# Reading the interface of a minibinder against a Fluviicola DUF4625 protein

The starting design was a 79-residue minibinder modelled against a DUF4625 domain-containing protein from Fluviicola.

Target sequence: MNKMVRKIGFMSVIAVLLVMGSCKKKDPSILKVFVRSANNELVNNAKVILIADVDSEPATPAYVDTVQSNSSGFATFDMQEFFDLLGKKETTGYFDVLVKKDTSEGSGYIRCRAHITNVITINLN

Starting binder: MKKLYAFLADLKTRKFVGVTDLTGFTKADFWKLIDKLPDDVVLINASEKDAKEAAKKISKYKFELDENGRVTAIKEIKQ

Predicted complex (target, then binder):
């Protein structure tokens, strides 16, 4: 902040401050994965694994993460780390979602977009 | 080739217990791995730099979780 005032003058400092304020209002990048049993019941403590589809078009950078579902039957991924890999030109990624609880399994595929809450429901078999 | 590394993290002890190279894993390979992992051990994304450093010192590091069970910090165990 002070360094920019020295280099570009008072009017430029005001413009920078306005831009910085606008950037702080971007919504977080979130993926929520709802997990349901074959009987459509909430599933707590399921392992939910997020795996980037590196062969998607456009390609998704390699990434993996795991979150457990909670007592409300969903897992929440903070996608900030992933979207930091993409840079500003790209705002999407493609993921396989694998879910396991005891002997039951389910999977899905989702196109995640930056700065929104992406949602998918996985039913276990 | 696009490299994919992961930490093996134990959610109960909050310690990293390993690091692995998952490059080229198919969905079937992931299912086999998930079935073999201990109940509390999960996969967490790792940069190549962090994977290399962890391979040398994995038992010296612990991690912190947020309220949703996500790793938010890595701390060296000083003992």
């Amino acid at each position: 902040m002070n360094k920019m005032v020295r280099k570009i003058g008072f009017m430029s400092v005001i413009a920078v401050l306005l831009v910085m304020g606008s950037c702080k209002k971007k919504d977080p990048s979130i993926l929520k994965v709802f997990v349901r049993s074959a009987n459509n019941e909430l599933v707590n403590n399921a392992k939910v694994i997020l795996i980037a589809d590196v062969d998607s078009e456009p390609a998704t950078p390699a990434y993996v993460d795991t979150v457990q579902s909670n007592s409300s039957g969903f897992a929440t991924f903070d996608m900030q780390e992933f979207f930091d890999l993409l840079g500003k030109k790209e705002t999407t990624g493609y993921f396989d979602v694998l879910v396991k609880k005891d002997t039951s399994e389910g999977s899905g595929y989702i196109r995640c977009r930056a700065h929104i809450t992406n949602v998918i429901t996985i039913n276990l078999n | 080739m696009k490299k994919l590394y992961a930490f093996l993290a134990d959610l109960k002890t909050r310690k990293f217990v390993g690091v692995t190279d998952l490059t080229g894993f198919t969905k079937a390979d992931f299912w086999k791995l998930i079935d073999k992992l201990p109940d509390d051990v999960v996969l967490i994304n790792a940069s190549e730099k962090d994977a290399k450093e962890a391979a040398k010192k994995i038992s010296k590091y612990k991690f912190e979780l947020d309220e949703n069970g996500r790793v938010t910090a890595i701390k060296e165990i000083k003992q």

The binder's third strand lay alongside a target strand, with binder L43 and N45 making backbone hydrogen bonds to target T66 and V64. Its first helix set F30, W31 and I34 against a hydrophobic patch comprising target I49, I51 and L98. Salt bridges joined binder K27, D35 and R70 to target D96, K100 and D65, respectively.

All structures and binding changes here were computed by a model, not measured. Each candidate was made from and compared with the reference, meaning the best design up to that point.

## 1. K27S

Within the binder, K27S decreased predicted affinity for the target. The lysine, in the first helix, had paired with target D96 and rested against L98. Serine has neither its charge nor its reach, which may explain the loss, although the candidate could not be placed reliably.

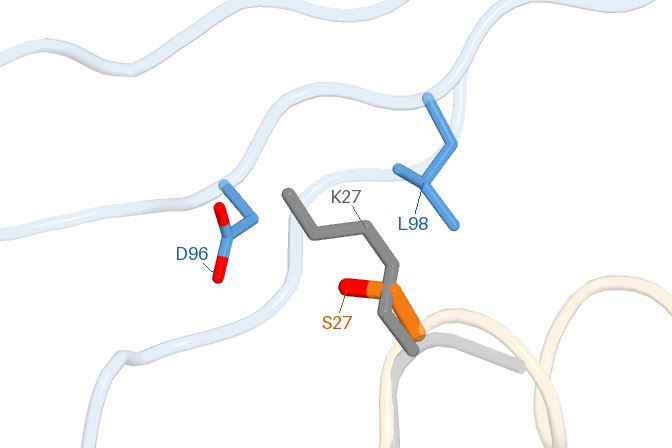
K27S laid onto the reference pose, with the old side chain gray, the new one orange, and target D96 and L98 blue. In every panel, a dashed line is a polar contact in that particular model; the text counts only contacts that most of the models share.

## 2. L43K

The L43K variant was predicted to bind far less strongly. Leucine on the pairing strand had covered target V64, and with lysine no dependable binding arrangement emerged. A plausible cause is the cost of burying a charge beside a hydrophobic residue.

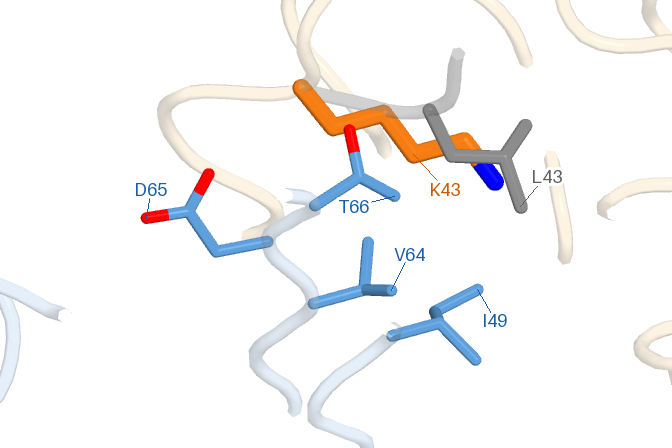
L43K with target I49, V64, D65 and T66.

## 3. L43F

The L43F mutation was about neutral for modelled binding, so the reference stayed. Phenylalanine preserved both the contact with target V64 and the backbone bonds to T66. The site apparently had room for an aromatic ring but gained nothing from it.

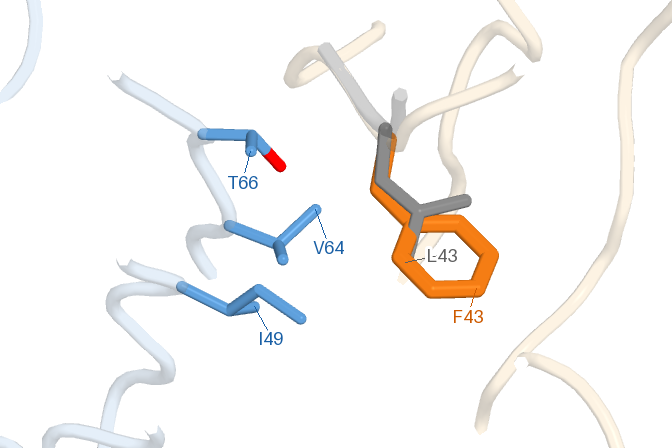
L43F with target I49, V64 and T66.

## 4. L43H

The short version for L43H: likely no change in predicted binding. Histidine kept the backbone bonds to target T66 but gave up V64, which binder F30 now touched amid other small rearrangements. Histidine is often uncharged, perhaps explaining why it was tolerated where lysine was not. It was not carried forward.

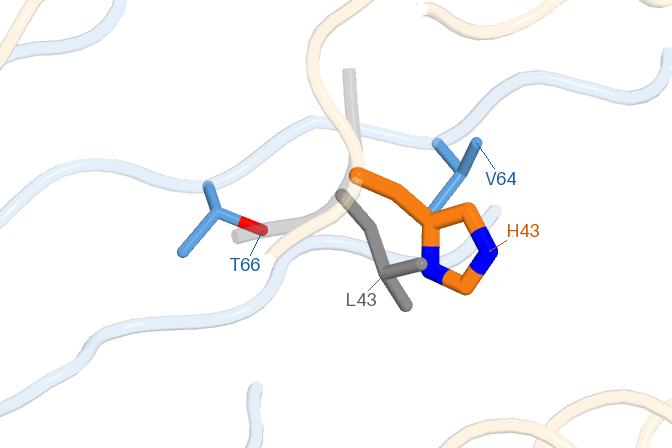
L43H with target V64 and T66.

## 5. L43R

The L43R mutation sharply decreased the binder's computed affinity. Leucine's fit against target V64 and T66 gave way to an uncertain placement of the whole binder. Together with the lysine result, this suggested that positive charge was the difficulty, since bulky rings had been accepted.

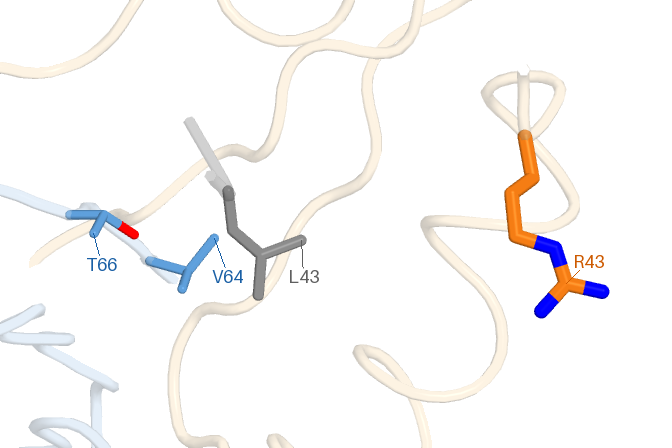
L43R laid onto the reference pose, with target V64 and T66.

## 6. A54Y

The A54Y variant was expected to bind more strongly and became the reference. Neither alanine nor tyrosine at this second-helix position touched the target consistently. Elsewhere, binder N45 gained contact and a hydrogen bond with target D65, and binder E67 bonded to target N70, while the links from binder K27 to target L98 and binder V41 to target K47 disappeared. The benefit was presumably indirect, perhaps through altered packing within the binder.

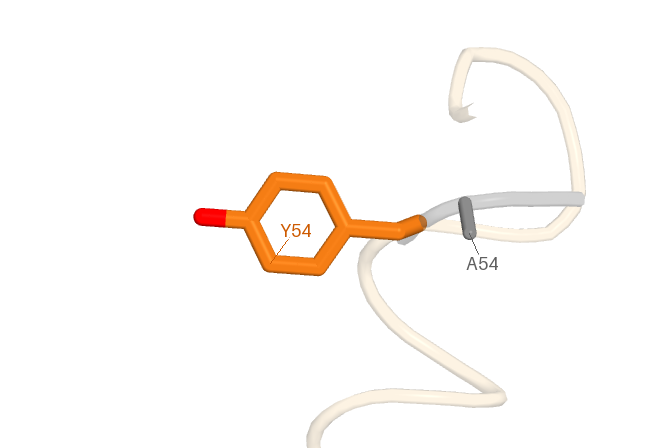
A54Y with the old binder laid onto the new pose and no target residue near enough to draw.

## 7. I44A

The I44A mutation helped predicted binding and joined A54Y in the reference. Isoleucine on the third strand had leaned against target T66, whereas alanine only grazed V64. The binder shifted, bringing its K2 against target V54 and its A6 against target V64, while losing the recently gained hydrogen bonds and its L4 contact with target Y63. Removing bulk may have let the surfaces settle together more comfortably.

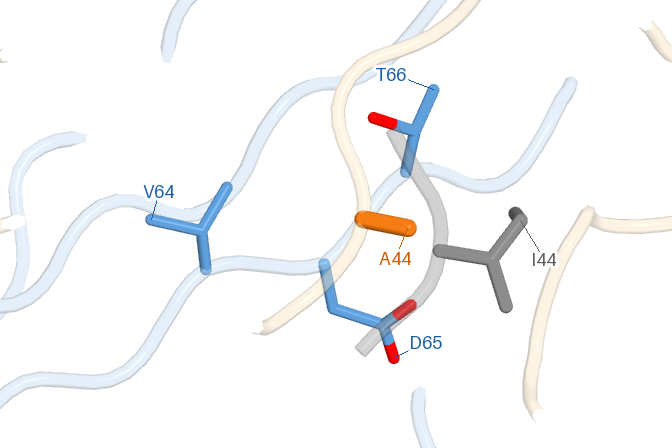
I44A with target V64, D65 and T66.

## 8. L22F

For L22F, the prediction was much worse binding. This loop leucine had only brushed target V64. Phenylalanine made fuller contact, but binder L4 and A6 lost their hold on that same valine, and binder K2 left target V54. The ring seemingly crowded out useful neighbours, and new contacts from the first helix did not compensate.

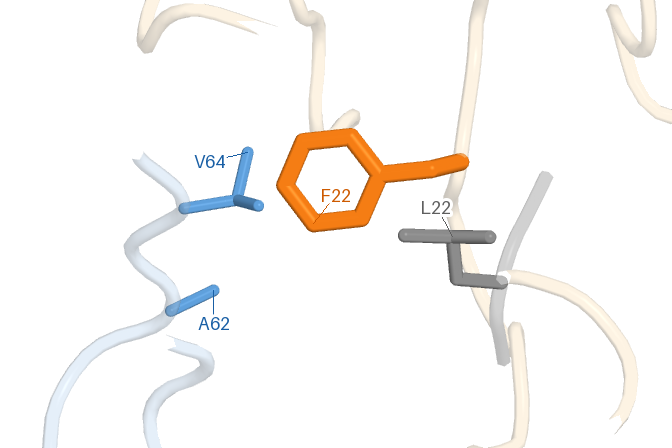
L22F with target A62 and V64.

## 9. F30L

Within the binder's first helix, F30L left predicted affinity about the same and was not retained. Leucine maintained phenylalanine's contact with target I51 and also reached L98. This hydrophobic patch did not appear to require an aromatic ring at that position.

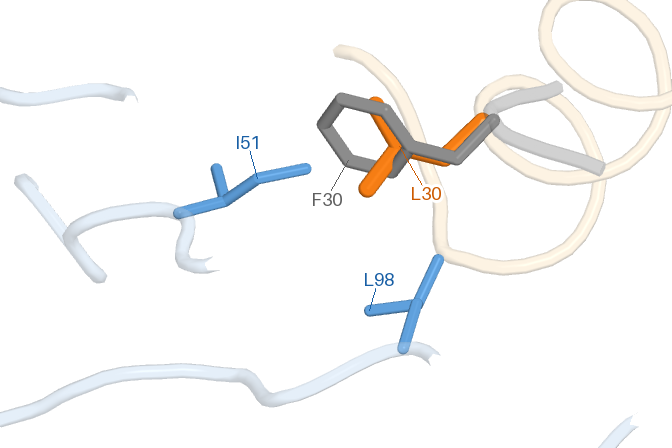
F30L with target I51 and L98.

## 10. V42S

The V42S variant was modelled as binding far less strongly. Valine on the third strand had touched target K47 and T66, while serine retained only T66. Despite gains elsewhere, binder L4 and A6 also lost target V64. Valine favors strand geometry and offers nonpolar surface, and losing either property could have mattered.

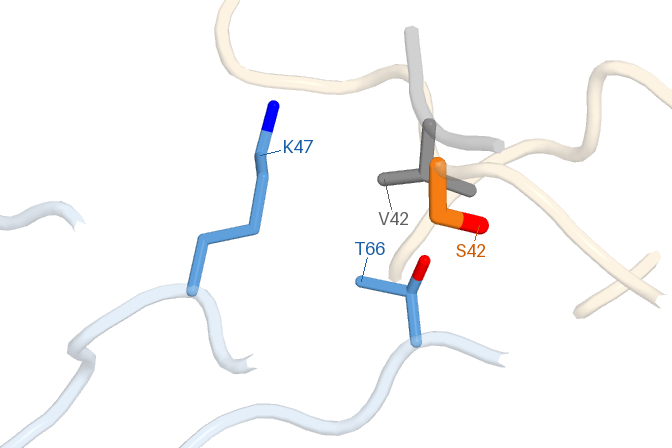
V42S with target K47 and T66.

## 11. L43K

On the reference carrying I44A/A54Y, L43K hurt predicted binding severely. Leucine had still contacted target V64 and bonded through its backbone to T66, and the lysine candidate again lacked a trustworthy placement. The shifted interface seemed no more hospitable to a positive charge here.

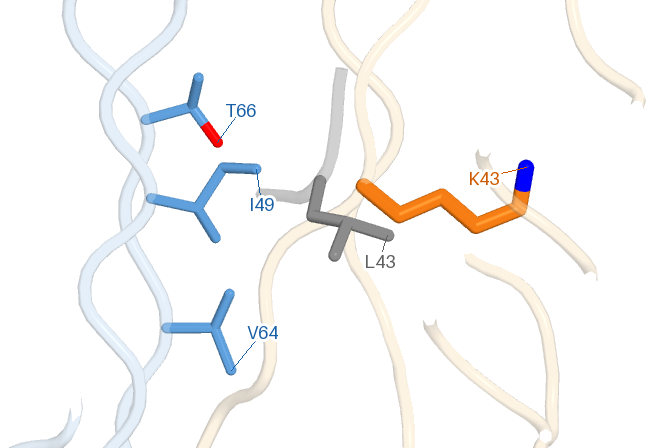
L43K laid onto the reference pose, with target I49, V64 and T66.

## 12. P38A

The short version for P38A: much worse computed binding. The loop proline had lightly touched target K47, and alanine formed a backbone hydrogen bond to it. However, binder K2 and A6 lost target V54 and V64. Proline restricts backbone motion, so it may have held the loop before the pairing strand in a useful shape.

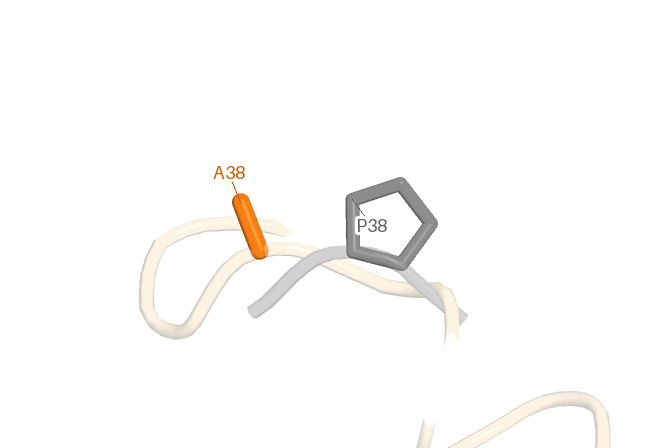
P38A, with no target residue close enough to draw.

## 13. I34T

The I34T mutation greatly decreased the binder's predicted affinity. Both side chains reached target I49 from the first helix, but threonine is smaller and brings a hydroxyl to a nonpolar surface, probably a poorer match. Binder K2 and A6 again lost their contacts, and additions such as a hydrogen bond from binder N45 to target E81 did not rescue the candidate.

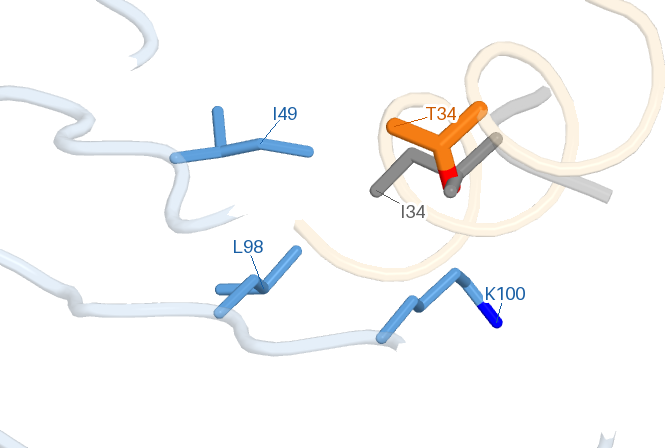
I34T with target I49, L98 and K100.

## 14. L43V

The L43V variant was expected to bind less strongly. Valine paired with the backbone of target T66 but did not reach V64. Histidine had lost that contact without penalty in the starting design, so wider changes may have contributed: binder A6 and the side chain of N45 also released target V64, and binder K2 left target V54.

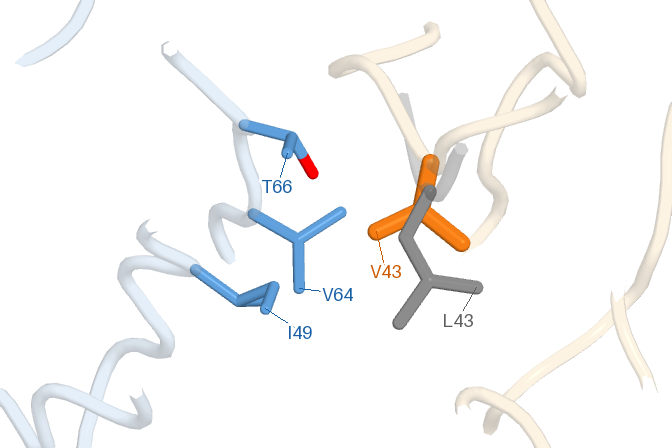
L43V with target I49, V64 and T66.

## 15. V41M

The V41M mutation hurt modelled binding badly. Valine on the third strand had scarcely met target K47, whereas methionine made a backbone hydrogen bond to it. Meanwhile, binder K2 and A6 lost their contacts, and binder N45 lost its side-chain bond to target V64. The longer, unbranched residue may have disturbed how the strand was seated.

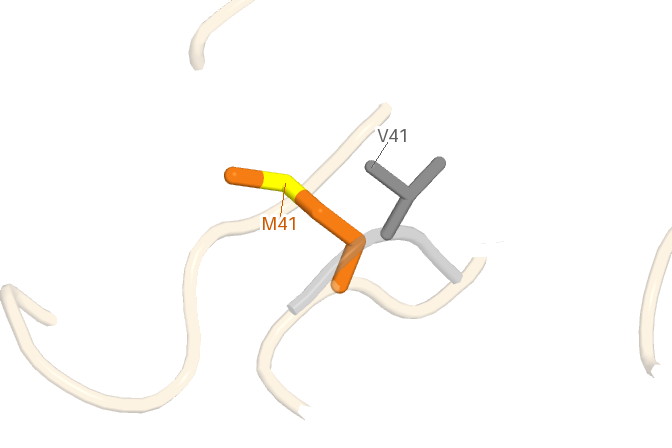
V41M, with no target residue close enough to draw.

## 16. N68F

For N68F, the prediction was essentially no change, and the reference stood. Neither asparagine nor phenylalanine in this loop made a lasting contact with the target. The added hydrophobic surface apparently found no partner.

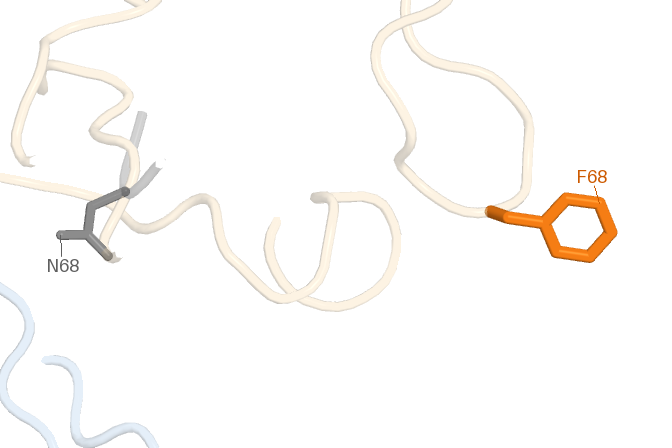
N68F with the old binder laid onto the new pose and no target residue near enough to draw.

## 17. N45L

Within the binder, N45L steeply decreased predicted affinity. This asparagine, just past the third strand, had touched target Y63 and hydrogen-bonded to the V64 backbone through both its own backbone and its side chain. Leucine is similar in size but cannot make the side-chain bond, a likely reason why no reliable complex emerged.

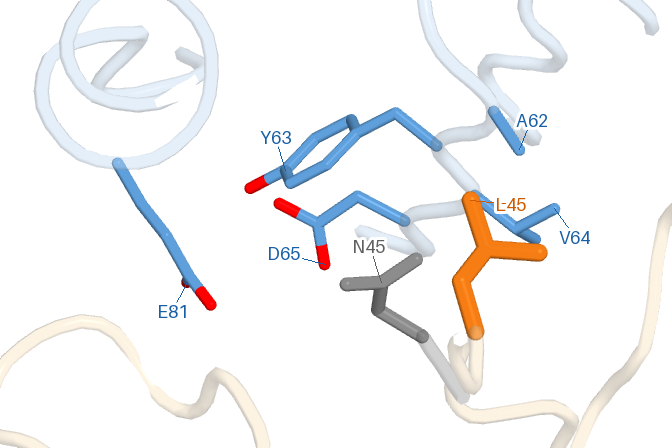
N45L laid onto the reference pose, with target A62, Y63, V64, D65 and E81.

## 18. L11F

The L11F variant was predicted to bind less strongly. The loop leucine had skimmed target Q68, and phenylalanine lay more fully against it. The contacts did not explain the decline.

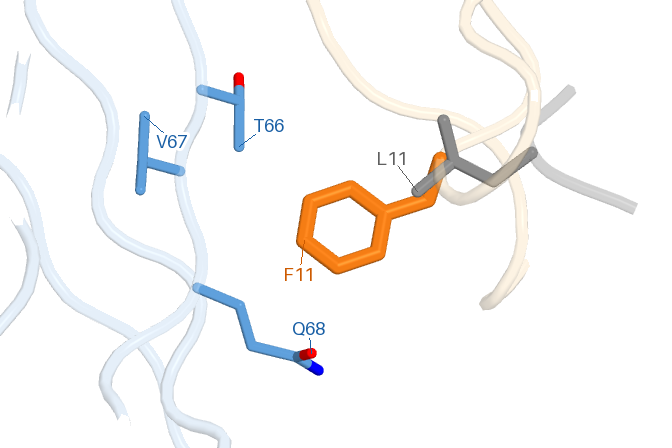
L11F with target T66, V67 and Q68.

## 19. R70Q

The R70Q mutation helped computed binding and was kept. Arginine on the fifth strand had paired with target D65 in the starting design but had no consistent partner in the reference. Glutamine hydrogen-bonded to target Y63, D65 and the backbone of D78, and rested against V67, while binder N68 gained contact with target T76. The shorter amide, able to both donate and accept hydrogen bonds, probably suited this polar site better.

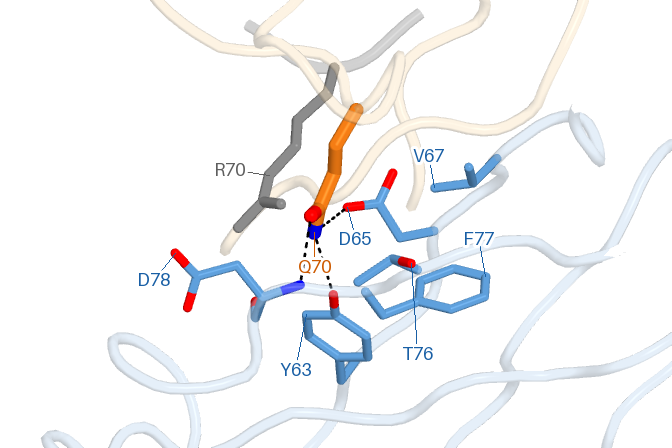
R70Q with the old binder laid onto the new pose, beside target Y63, D65, V67, T76, F77 and D78.

## The resulting design

The best design carried I44A/A54Y/R70Q. It was predicted to bind far better than the start, and its interface was modelled with confidence.

Final binder: MKKLYAFLADLKTRKFVGVTDLTGFTKADFWKLIDKLPDDVVLANASEKDAKEYAKKISKYKFELDENGQVTAIKEIKQ

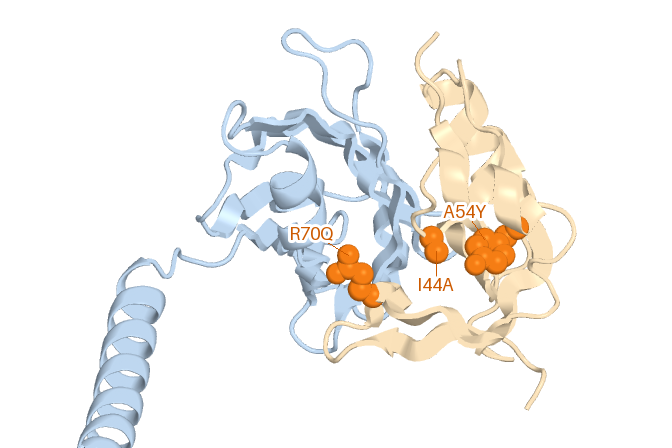
The final complex, with the target pale blue, the binder pale orange, and the I44A/A54Y/R70Q side chains as orange spheres.

## What this target wants from a binder

The predictions favored a binder strand paired with target V64 through T66. On the binder, that meant valine at 42, a small alanine at 44 and a hydrogen-bonding asparagine at 45. Position 43 accepted leucine, phenylalanine or histidine, while valine fared worse and lysine or arginine far worse.

On the binder's first helix, they favored hydrophobic residues facing target I49, I51 and L98: phenylalanine or leucine at 30, and isoleucine over threonine at 34. Binder K27 was preferred to serine opposite target D96. Elsewhere on the binder, glutamine at 70 supplied a network of hydrogen bonds, and tyrosine at 54 appeared to help indirectly.

The predictions argued against phenylalanine at binder positions 11 and 22, alanine at 38 and methionine at 41, even though each gained a local contact. Several weaker candidates lost the contacts of binder K2 and A6 with target V54 and V64, suggesting that a new contact was worth little if it unsettled the rest of the interface.